# Mutating a nanobody against Cas2

Our target is the CRISPR-associated endoribonuclease Cas2 from Erysipelotrichaceae: MRLMVAFDLPMVSKRDKRVYTKFRKFLMDDGFIMMQFSVYTRFCRNQADADKHIQRVKSNSPDTGNVRILSITEKQFEDMLLIVGTAIPTGREVDKKFTLVIE

Our starting nanobody, numbered sequentially along the chain, is: QVQLVESGGGSVQAGGSLRLSCAASGKIGSDYYLGWFRQAPGKEREGVAALNLAFGTTYYADSVKGRFTVSLDNAKNTVYLQMNSLKPEDTALYYCAAYNPGSGSGGGEVEADYWGQGTQVTVSA

Predicted starting complex, target first:
């Protein structure tokens, strides 16, 4: 099971920059990995683990901008298509690519 | 490389309007904000407005909300700052900047990758 967090935060003042940096650090410390700009993912063992981390994101989200979270299955995440661009290292994409090099 | 060139500054009486332009000479990734900053003599540079290129959302400092509007013309690769109801306290050197929040040092402020040279705005009482 995978959580996906997407956010769009103000970036005008010095305080805005600190709020952004703090929230990004919280996500990384909570085990999220950046998939692409402002989109972070976390593996969760089960729904109970996912619900716990959803509550942590809710409690640590700033009260400005937008923060969205989506829960998906590991199958749905593995089946994600990269239509354009180069994959940003998310751990899973890099690991999967290295595993498949033998093919 | 990206180069940013501001234009449209000048002198205006209080209550007047100006439109600043920031032309980019290159492609800026969608993982960037484009922002307007200003610096009055003897003061620190402050953020005025920002545009998130990934989502097209705009943000403003409280001191300019309702008076200033950021817009983007993709065809001209140009960002505009429409400044209405100008006040003497809006007098400053105005800069545009492009910055990627993910490229900064952890826990610190986000620094701009690209700065323009600035355009002067003077608002007389």
């Amino acid at each position: 099971m995978r959580l996906m967090v997407a956010f769009d935060l103000p970036m005008v003042s010095k305080r805005d920059k600190r709020v952004y940096t703090k929230f990004r650090k919280f996500l990384m410390d909570d085990g999220f990995i950046m998939m692409q700009f402002s989109v972070y993912t976390r593996f969760c063992r089960n729904q109970a683990d996912a619900d716990k981390h959803i509550q942590r994101v809710k409690s640590n989200s700033p009260d400005t901008g937008n923060v969205r979270i989506l829960s998906i299955t590991e199958k749905q995440f593995e089946d994600m298509l990269l239509i354009v661009g180069t994959a940003i290292p998310t751990g899973r994409e890099v690991d999967k690519k290295f595993t498949l090099v033998i093919e | 490389q990206v180069q940013l060139v501001e234009s449209g500054g000048g002198s205006v009486q209080a209550g007047g309007s100006l439109r600043l332009s920031c032309a980019a000479s290159g492609k800026i990734g969608s993982d960037y904000y484009l922002g307007w900053f200003r610096q009055a003599p003897g003061k620190e540079r402050e953020g005025v407005a920002a545009l998130n290129l990934a989502f097209g959302t705009t943000y403003y400092a409280d001191s300019v909300k309702g008076r200033f509007t950021v817009s983007l013309d993709n065809a001209k690769n140009t960002v505009y700052l429409q400044m209405n109801s100008l006040k003497p306290e809006d007098t400053a050197l105005y800069y545009c900047a492009a910055y990627n929040p993910g490229s900064g040092s952890g826990g610190g402020e986000v620094e701009a990758d690209y700065w323009g040279q600035g355009t002067q705005v003077t608002v007389s009482a």

Every structure and outcome here comes from computation, so treat each as a plausible prediction that no experiment has checked.

## Y59F

We begin with Y59F, in CDR2, and the design ranks about level with the start. Tyrosine hydrogen-bonds to the side chain and backbone of target D8 and lies against target D8, L9 and P10. Phenylalanine loses the bonds but keeps the packing, which suggests that the hydroxyl is dispensable. The starting sequence remains our baseline.

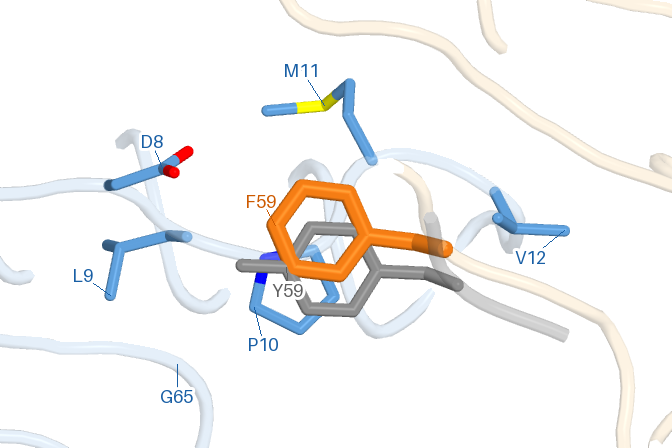
Y59F near target D8, L9 and P10, with the old side chain gray, the new one orange and target residues blue. These views use one predicted model apiece and draw its polar contacts as dashes; a bond that most other predictions lack is treated as absent in the text.

## N52G

Next comes N52G, also in CDR2, and it ranks far worse. The asparagine hydrogen-bonds to target D8; with glycine, the model cannot place the nanobody reliably. This bond may matter more than those of binder Y59, or glycine may loosen the loop.

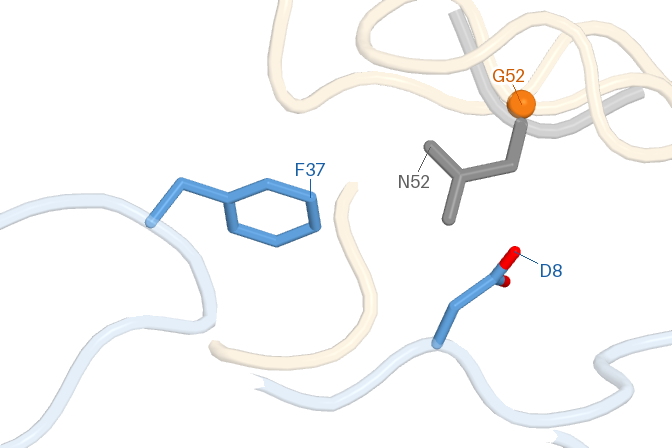
N52G overlaid on the baseline pose, beside target D8 and F37.

## Y33D + P101F + G106D

Together, Y33D + P101F + G106D are predicted to make binding much weaker. In the baseline, Y33 of CDR1 bonds to the backbone of target L9 and joins P101 of CDR3 against target M11 and F37. Binder G106 only grazes target T21. The new placement is uncertain, but a charge and a bulky ring could both disturb that hydrophobic fit.

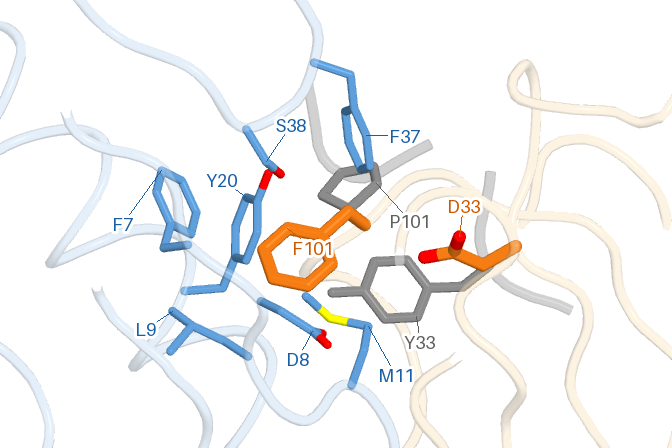
P101F and Y33D on the baseline pose, near target M11, Y20 and F37.

## V110E

V110E, in CDR3, leaves the ranking essentially unchanged. Valine just brushes target K17, and glutamate finds no lasting partner. Putting an acid near a lysine evidently does not guarantee a salt bridge, and the baseline keeps valine.

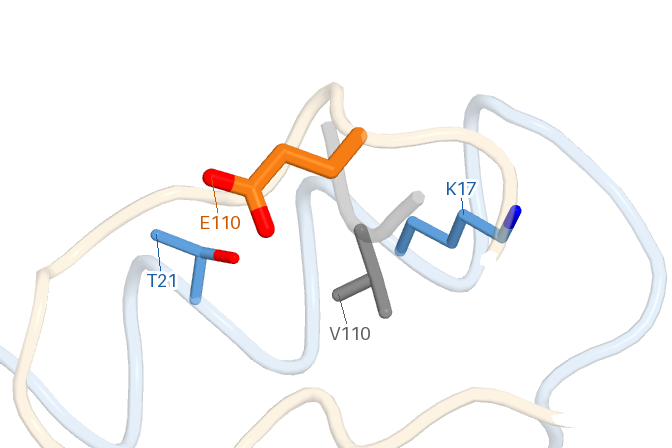
V110E with target K17 and T21.

## S30F + N52H + Y59K

With S30F + N52H + Y59K, the design ranks far worse. S30 of CDR1 scarcely reaches target F37, whereas binder N52 and Y59 both hydrogen-bond to target D8. We get no dependable new structure, though the loss of N52 is a reasonable suspect, given N52G.

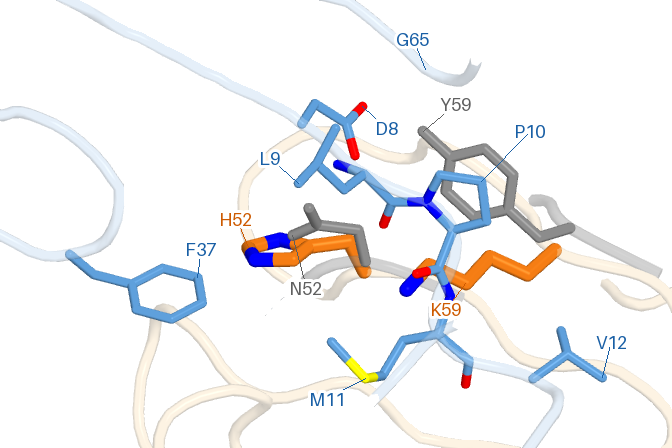
Y59K and N52H superimposed on the baseline pose, around target D8, L9 and P10.

## Y59K + G106D + G107Y

Y59K + G106D + G107Y ranks worse than the baseline. Lysine replaces the ring lying along target D8, L9 and P10, while two CDR3 glycines that skim target T21 acquire side chains. Lost packing or a constrained loop could be responsible, but the pose is too uncertain to tell.

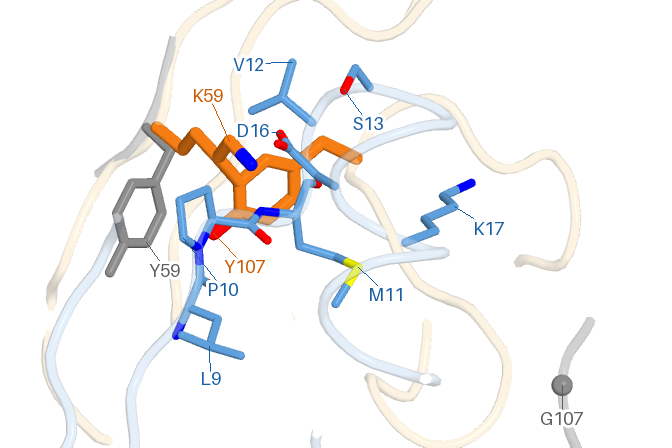
Y59K and G107Y on the baseline pose, with target L9, P10 and K17.

## G29P + Y33F + Y99F

The design with G29P + Y33F + Y99F is predicted to bind more weakly. G29 of CDR1 has no persistent contact, but binder Y33 and Y99, the latter in CDR3, hydrogen-bond to the backbones of target L9 and M11, respectively. Both hydroxyls disappear, and proline may reshape CDR1. Without a trustworthy pose, either explanation is tentative.

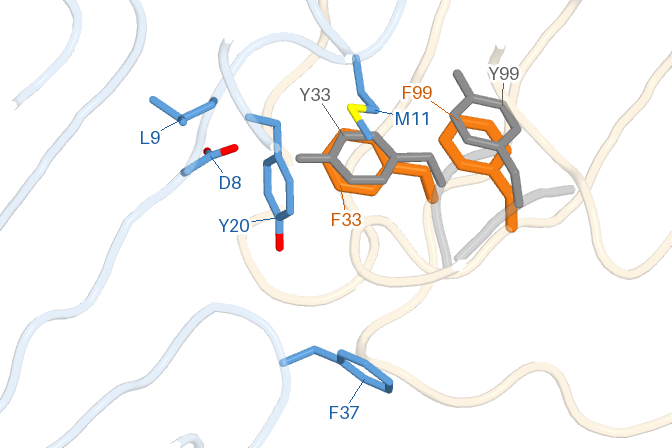
Y33F and Y99F beside target L9, M11 and F37.

## Y33F + P101L + E109Q

Now take Y33F + P101L + E109Q, which ranks worse. It removes the hydroxyl that bonds to target L9 and replaces the proline resting on target M11, Y20 and F37. It also neutralizes E109, the CDR3 residue forming a salt bridge with target R18. No clear binding mode emerges to show which change costs most.

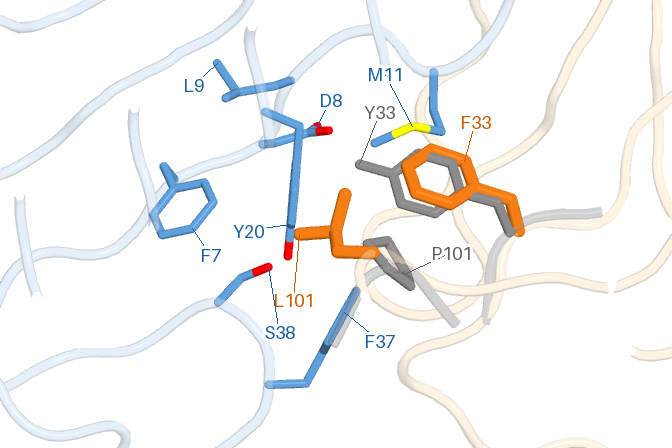
P101L and Y33F overlaid on the baseline pose, near target M11, Y20 and F37.

## Y33F + N100R + P101L

Predicted binding weakens with Y33F + N100R + P101L. Binder E109 is intact this time, but N100 of CDR3, at the edge of target F37, becomes long and positively charged. Arginine might fit poorly there, although the unresolved pose and the accompanying mutations leave that open.

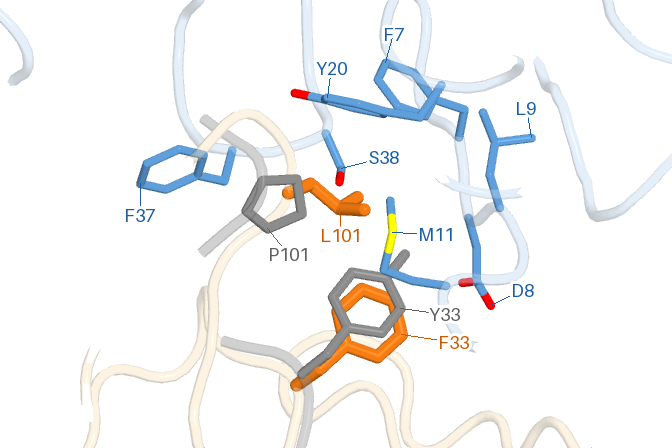
P101L and Y33F among target L9, M11, Y20 and F37.

## D31E + Y59D + G107V

D31E + Y59D + G107V ranks worse. It lengthens the CDR1 acid against target F37, adds bulk near target T21, and swaps the ring beside target D8 for a carboxylate. Lost packing and repulsion from D8 are plausible costs, though the model settles on no convincing complex.

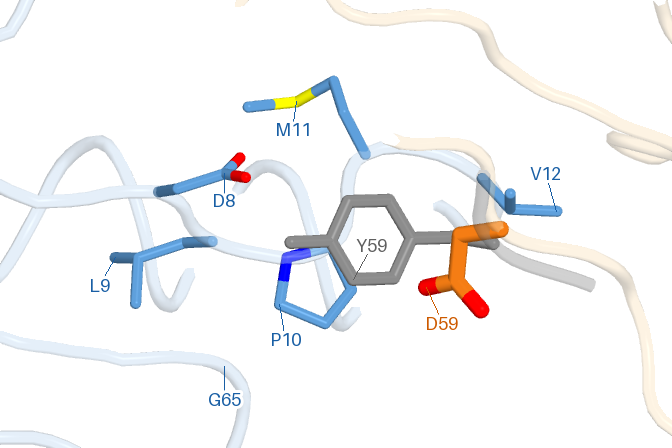
Y59D beside target D8, L9 and P10.

## Y33F + P101L + S105G

For Y33F + P101L + S105G, the ranking holds about steady. Binder F33 keeps target M11 but loses target F37 and the bond to L9. Leucine retains the proline's partners and adds target F7 and S38. In CDR3, G105 forms a backbone hydrogen bond with target K17, where serine had no stable contact.

The pose shifts too: binder N100 settles against target F37 as binder A54 leaves it, E109 pairs with target K14, and V110 meets target M11. So Y33F and P101L can be tolerated, but new contacts need not improve a design. Our baseline is still the start.

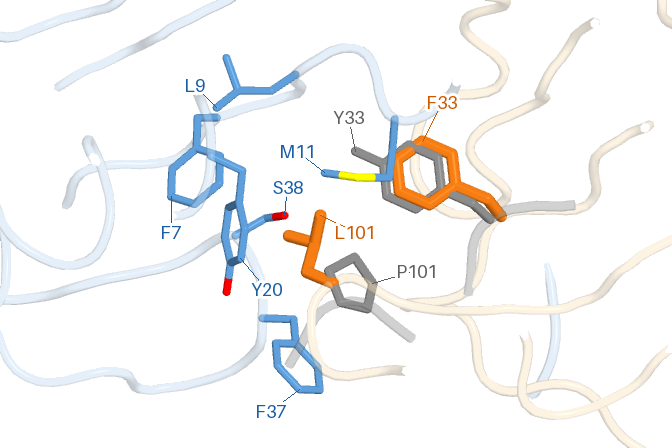
P101L and Y33F near target F7, M11 and S38, with the old binder laid onto the new pose.

## Y33F + F55V + E109Y

Y33F + F55V + E109Y is predicted to bind far more weakly. Besides removing the hydroxyl that bonds to target L9, it shrinks the CDR2 side chain covering target D8 and removes the charge that pairs with target R18. These losses may add up, but the new contacts cannot be assigned reliably.

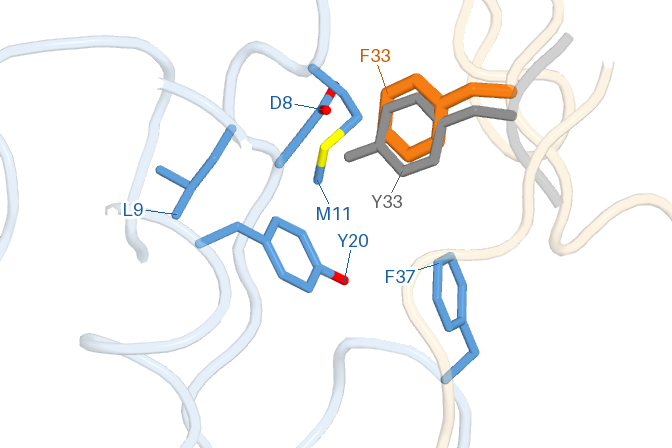
Y33F with target L9, M11 and F37.

## G107S

On its own, G107S ranks about the same as the baseline. Glycine makes only glancing contact with target T21, and serine holds on to nothing. A small side chain seems acceptable at this CDR3 position, but it is not carried forward.

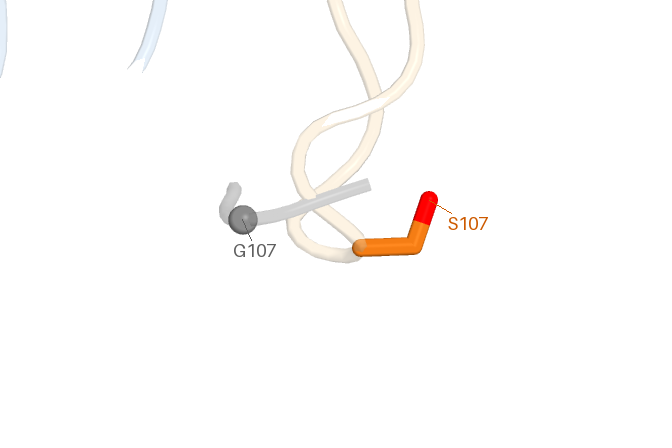
G107S, with the old binder laid onto the new pose and no target residue near enough to draw.

## G102Q

G102Q, in CDR3, ranks far better. Where glycine hardly reaches target R24, glutamine lies against Y20 and R24 on a target helix and F37 in a target loop. Its methylenes and flat amide can rest against rings and the long arginine side chain, so the gain probably comes from filling unused space. This design becomes the baseline.

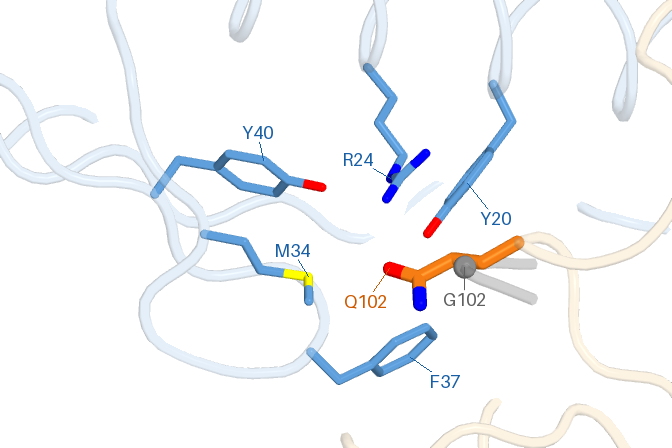
G102Q with target Y20, R24 and F37.

## A50H + G104E + V110T

Added to that baseline, A50H + G104E + V110T ranks far worse. In CDR2, alanine only skirts target M11 and V12; histidine presses against target P10, M11 and V12 and hydrogen-bonds to the backbones of the last two. CDR3 position 104 stays unengaged, and T110 meets target K14, where valine made only faint contacts nearby.

Meanwhile, binder Q102 loses target Y20, and binder S103 loses its backbone bond to target K17. Disturbing CDR3 may outweigh the local gains.

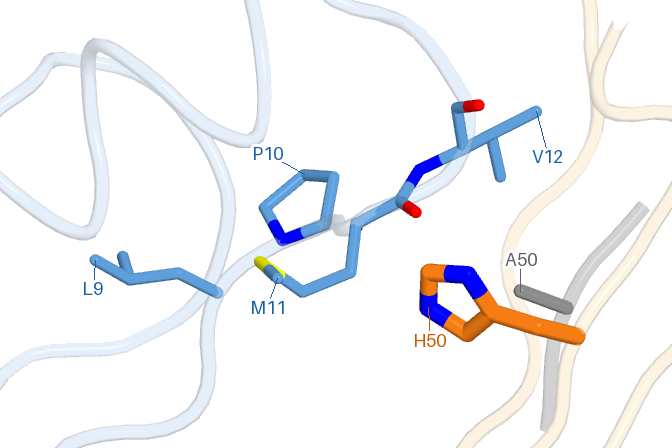
A50H against target P10, M11 and V12.

## N52Y + F55L + G107W

Much weaker binding is predicted for N52Y + F55L + G107W. In the baseline, N52 bonds to target D8, F55 covers target D8 and S38, and G107 lightly touches target R18. The variant has no well-defined placement. Crowding around target D8 is a plausible cause, though the large tryptophan could contribute.

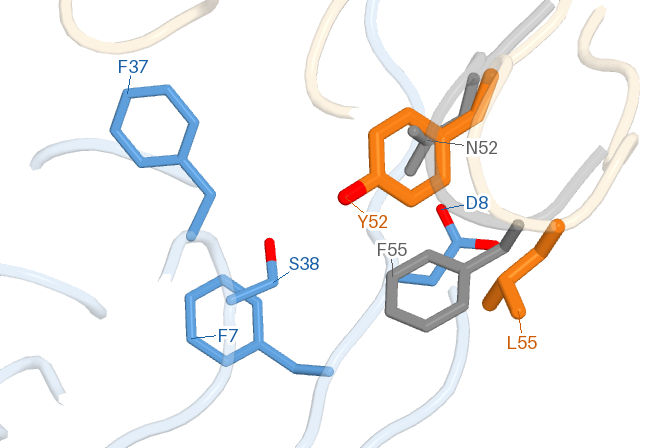
F55L and N52Y near target D8, F37 and S38.

## Y33F + S103T + V110I

With Y33F + S103T + V110I, the nanobody is predicted to bind more tightly. F33 gives up the bond to target L9 but stays against target M11, and T103 preserves the backbone bond to target K17. Where valine only grazed the target, I110 nestles against target M11 and V12. Binder E109 also gains a salt bridge with target K14.

Isoleucine's extra hydrophobic reach is an appealing explanation, but no design isolates it. All three mutations join G102Q in the baseline.

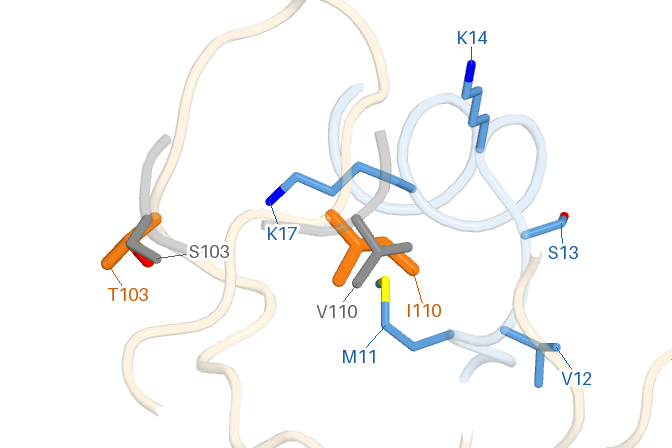
V110I and S103T with target M11, V12, K14 and K17.

## A54L + Y59E + N100D

A54L + Y59E + N100D ranks far worse than this baseline. It enlarges the CDR2 alanine against target F37, puts an acid in place of the ring beside target D8, and adds charge at a marginal contact with target K17. The pose is uncertain, so crowding and repulsion from D8 remain inferences.

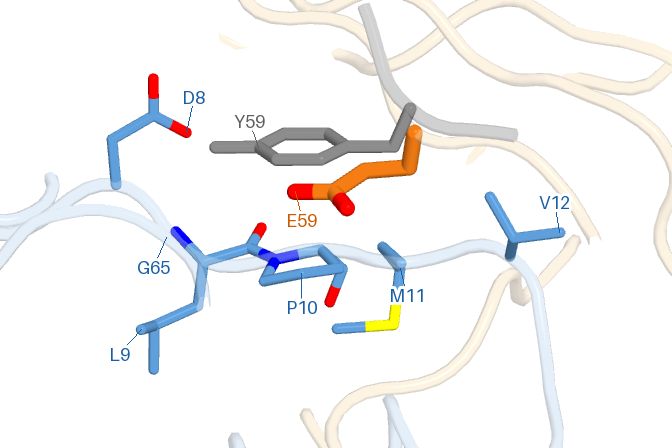
Y59E overlaid on the baseline pose, beside target D8, L9 and P10.

## Y59N + P101Y + G108W

Predicted binding is far weaker with Y59N + P101Y + G108W. The ring along target D8, L9 and P10 is gone. Large aromatics replace P101, which fits against target M11, Y20 and F37 and bonds through its backbone to target K17, and G108, which skims target K14, K17 and R18. CDR3 may lack room for them, but no reliable complex confirms this.

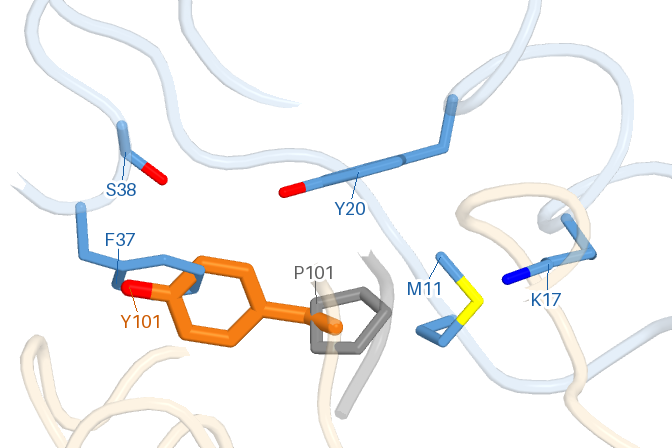
P101Y on the baseline pose, among target M11, K17, Y20 and F37.

## Y33F + G102Q + S103T + V110I

The best design carries Y33F + G102Q + S103T + V110I. It ranks far better than the start, and its interface is predicted with moderate confidence.

Its sequence is: QVQLVESGGGSVQAGGSLRLSCAASGKIGSDYFLGWFRQAPGKEREGVAALNLAFGTTYYADSVKGRFTVSLDNAKNTVYLQMNSLKPEDTALYYCAAYNPQTGSGGGEIEADYWGQGTQVTVSA

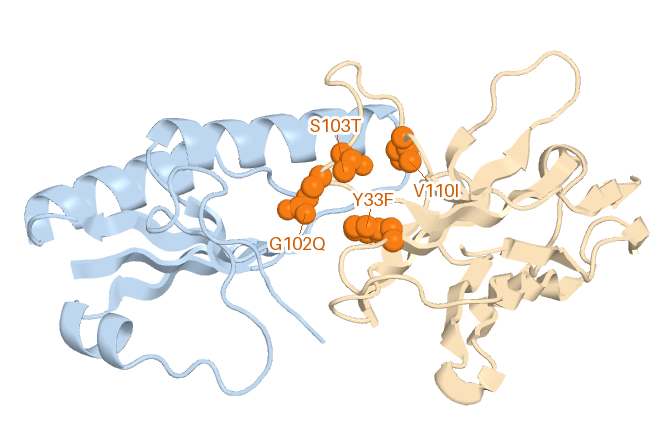
The final complex, with Cas2 pale blue, the nanobody pale orange and the side chains that differ from the start as orange spheres.

So what does this target want? Around target D8, the predictions favor hydrogen-bonding side chains at binder N52 and T57, flanked by rings at 55 and 59. The case for N52 is the most direct, since removing its side chain alone is very costly. Position 59 accepts tyrosine or phenylalanine, while every design with a nonaromatic residue there ranks worse, always alongside other mutations.

Across target M11, V12, Y20 and F37, they favor close packing: aromatics at binder 33 and 99, compact residues at A54 and P101, and probably isoleucine at 110. Glutamine at 102, reaching target Y20, R24 and F37, gives the clearest gain. The best design also keeps binder D31 against target F37, acidic E44 and E109 paired with target K14, and CDR3 backbone bonds to target K17.

The predictions argue against replacing binder N52 and, more tentatively because the evidence comes from combinations, against charges at 33 or 59 and large aromatics at 101, 107 or 108. They favor filling space beside the existing interface while leaving the contacts around target D8 and the fit of CDR3 intact.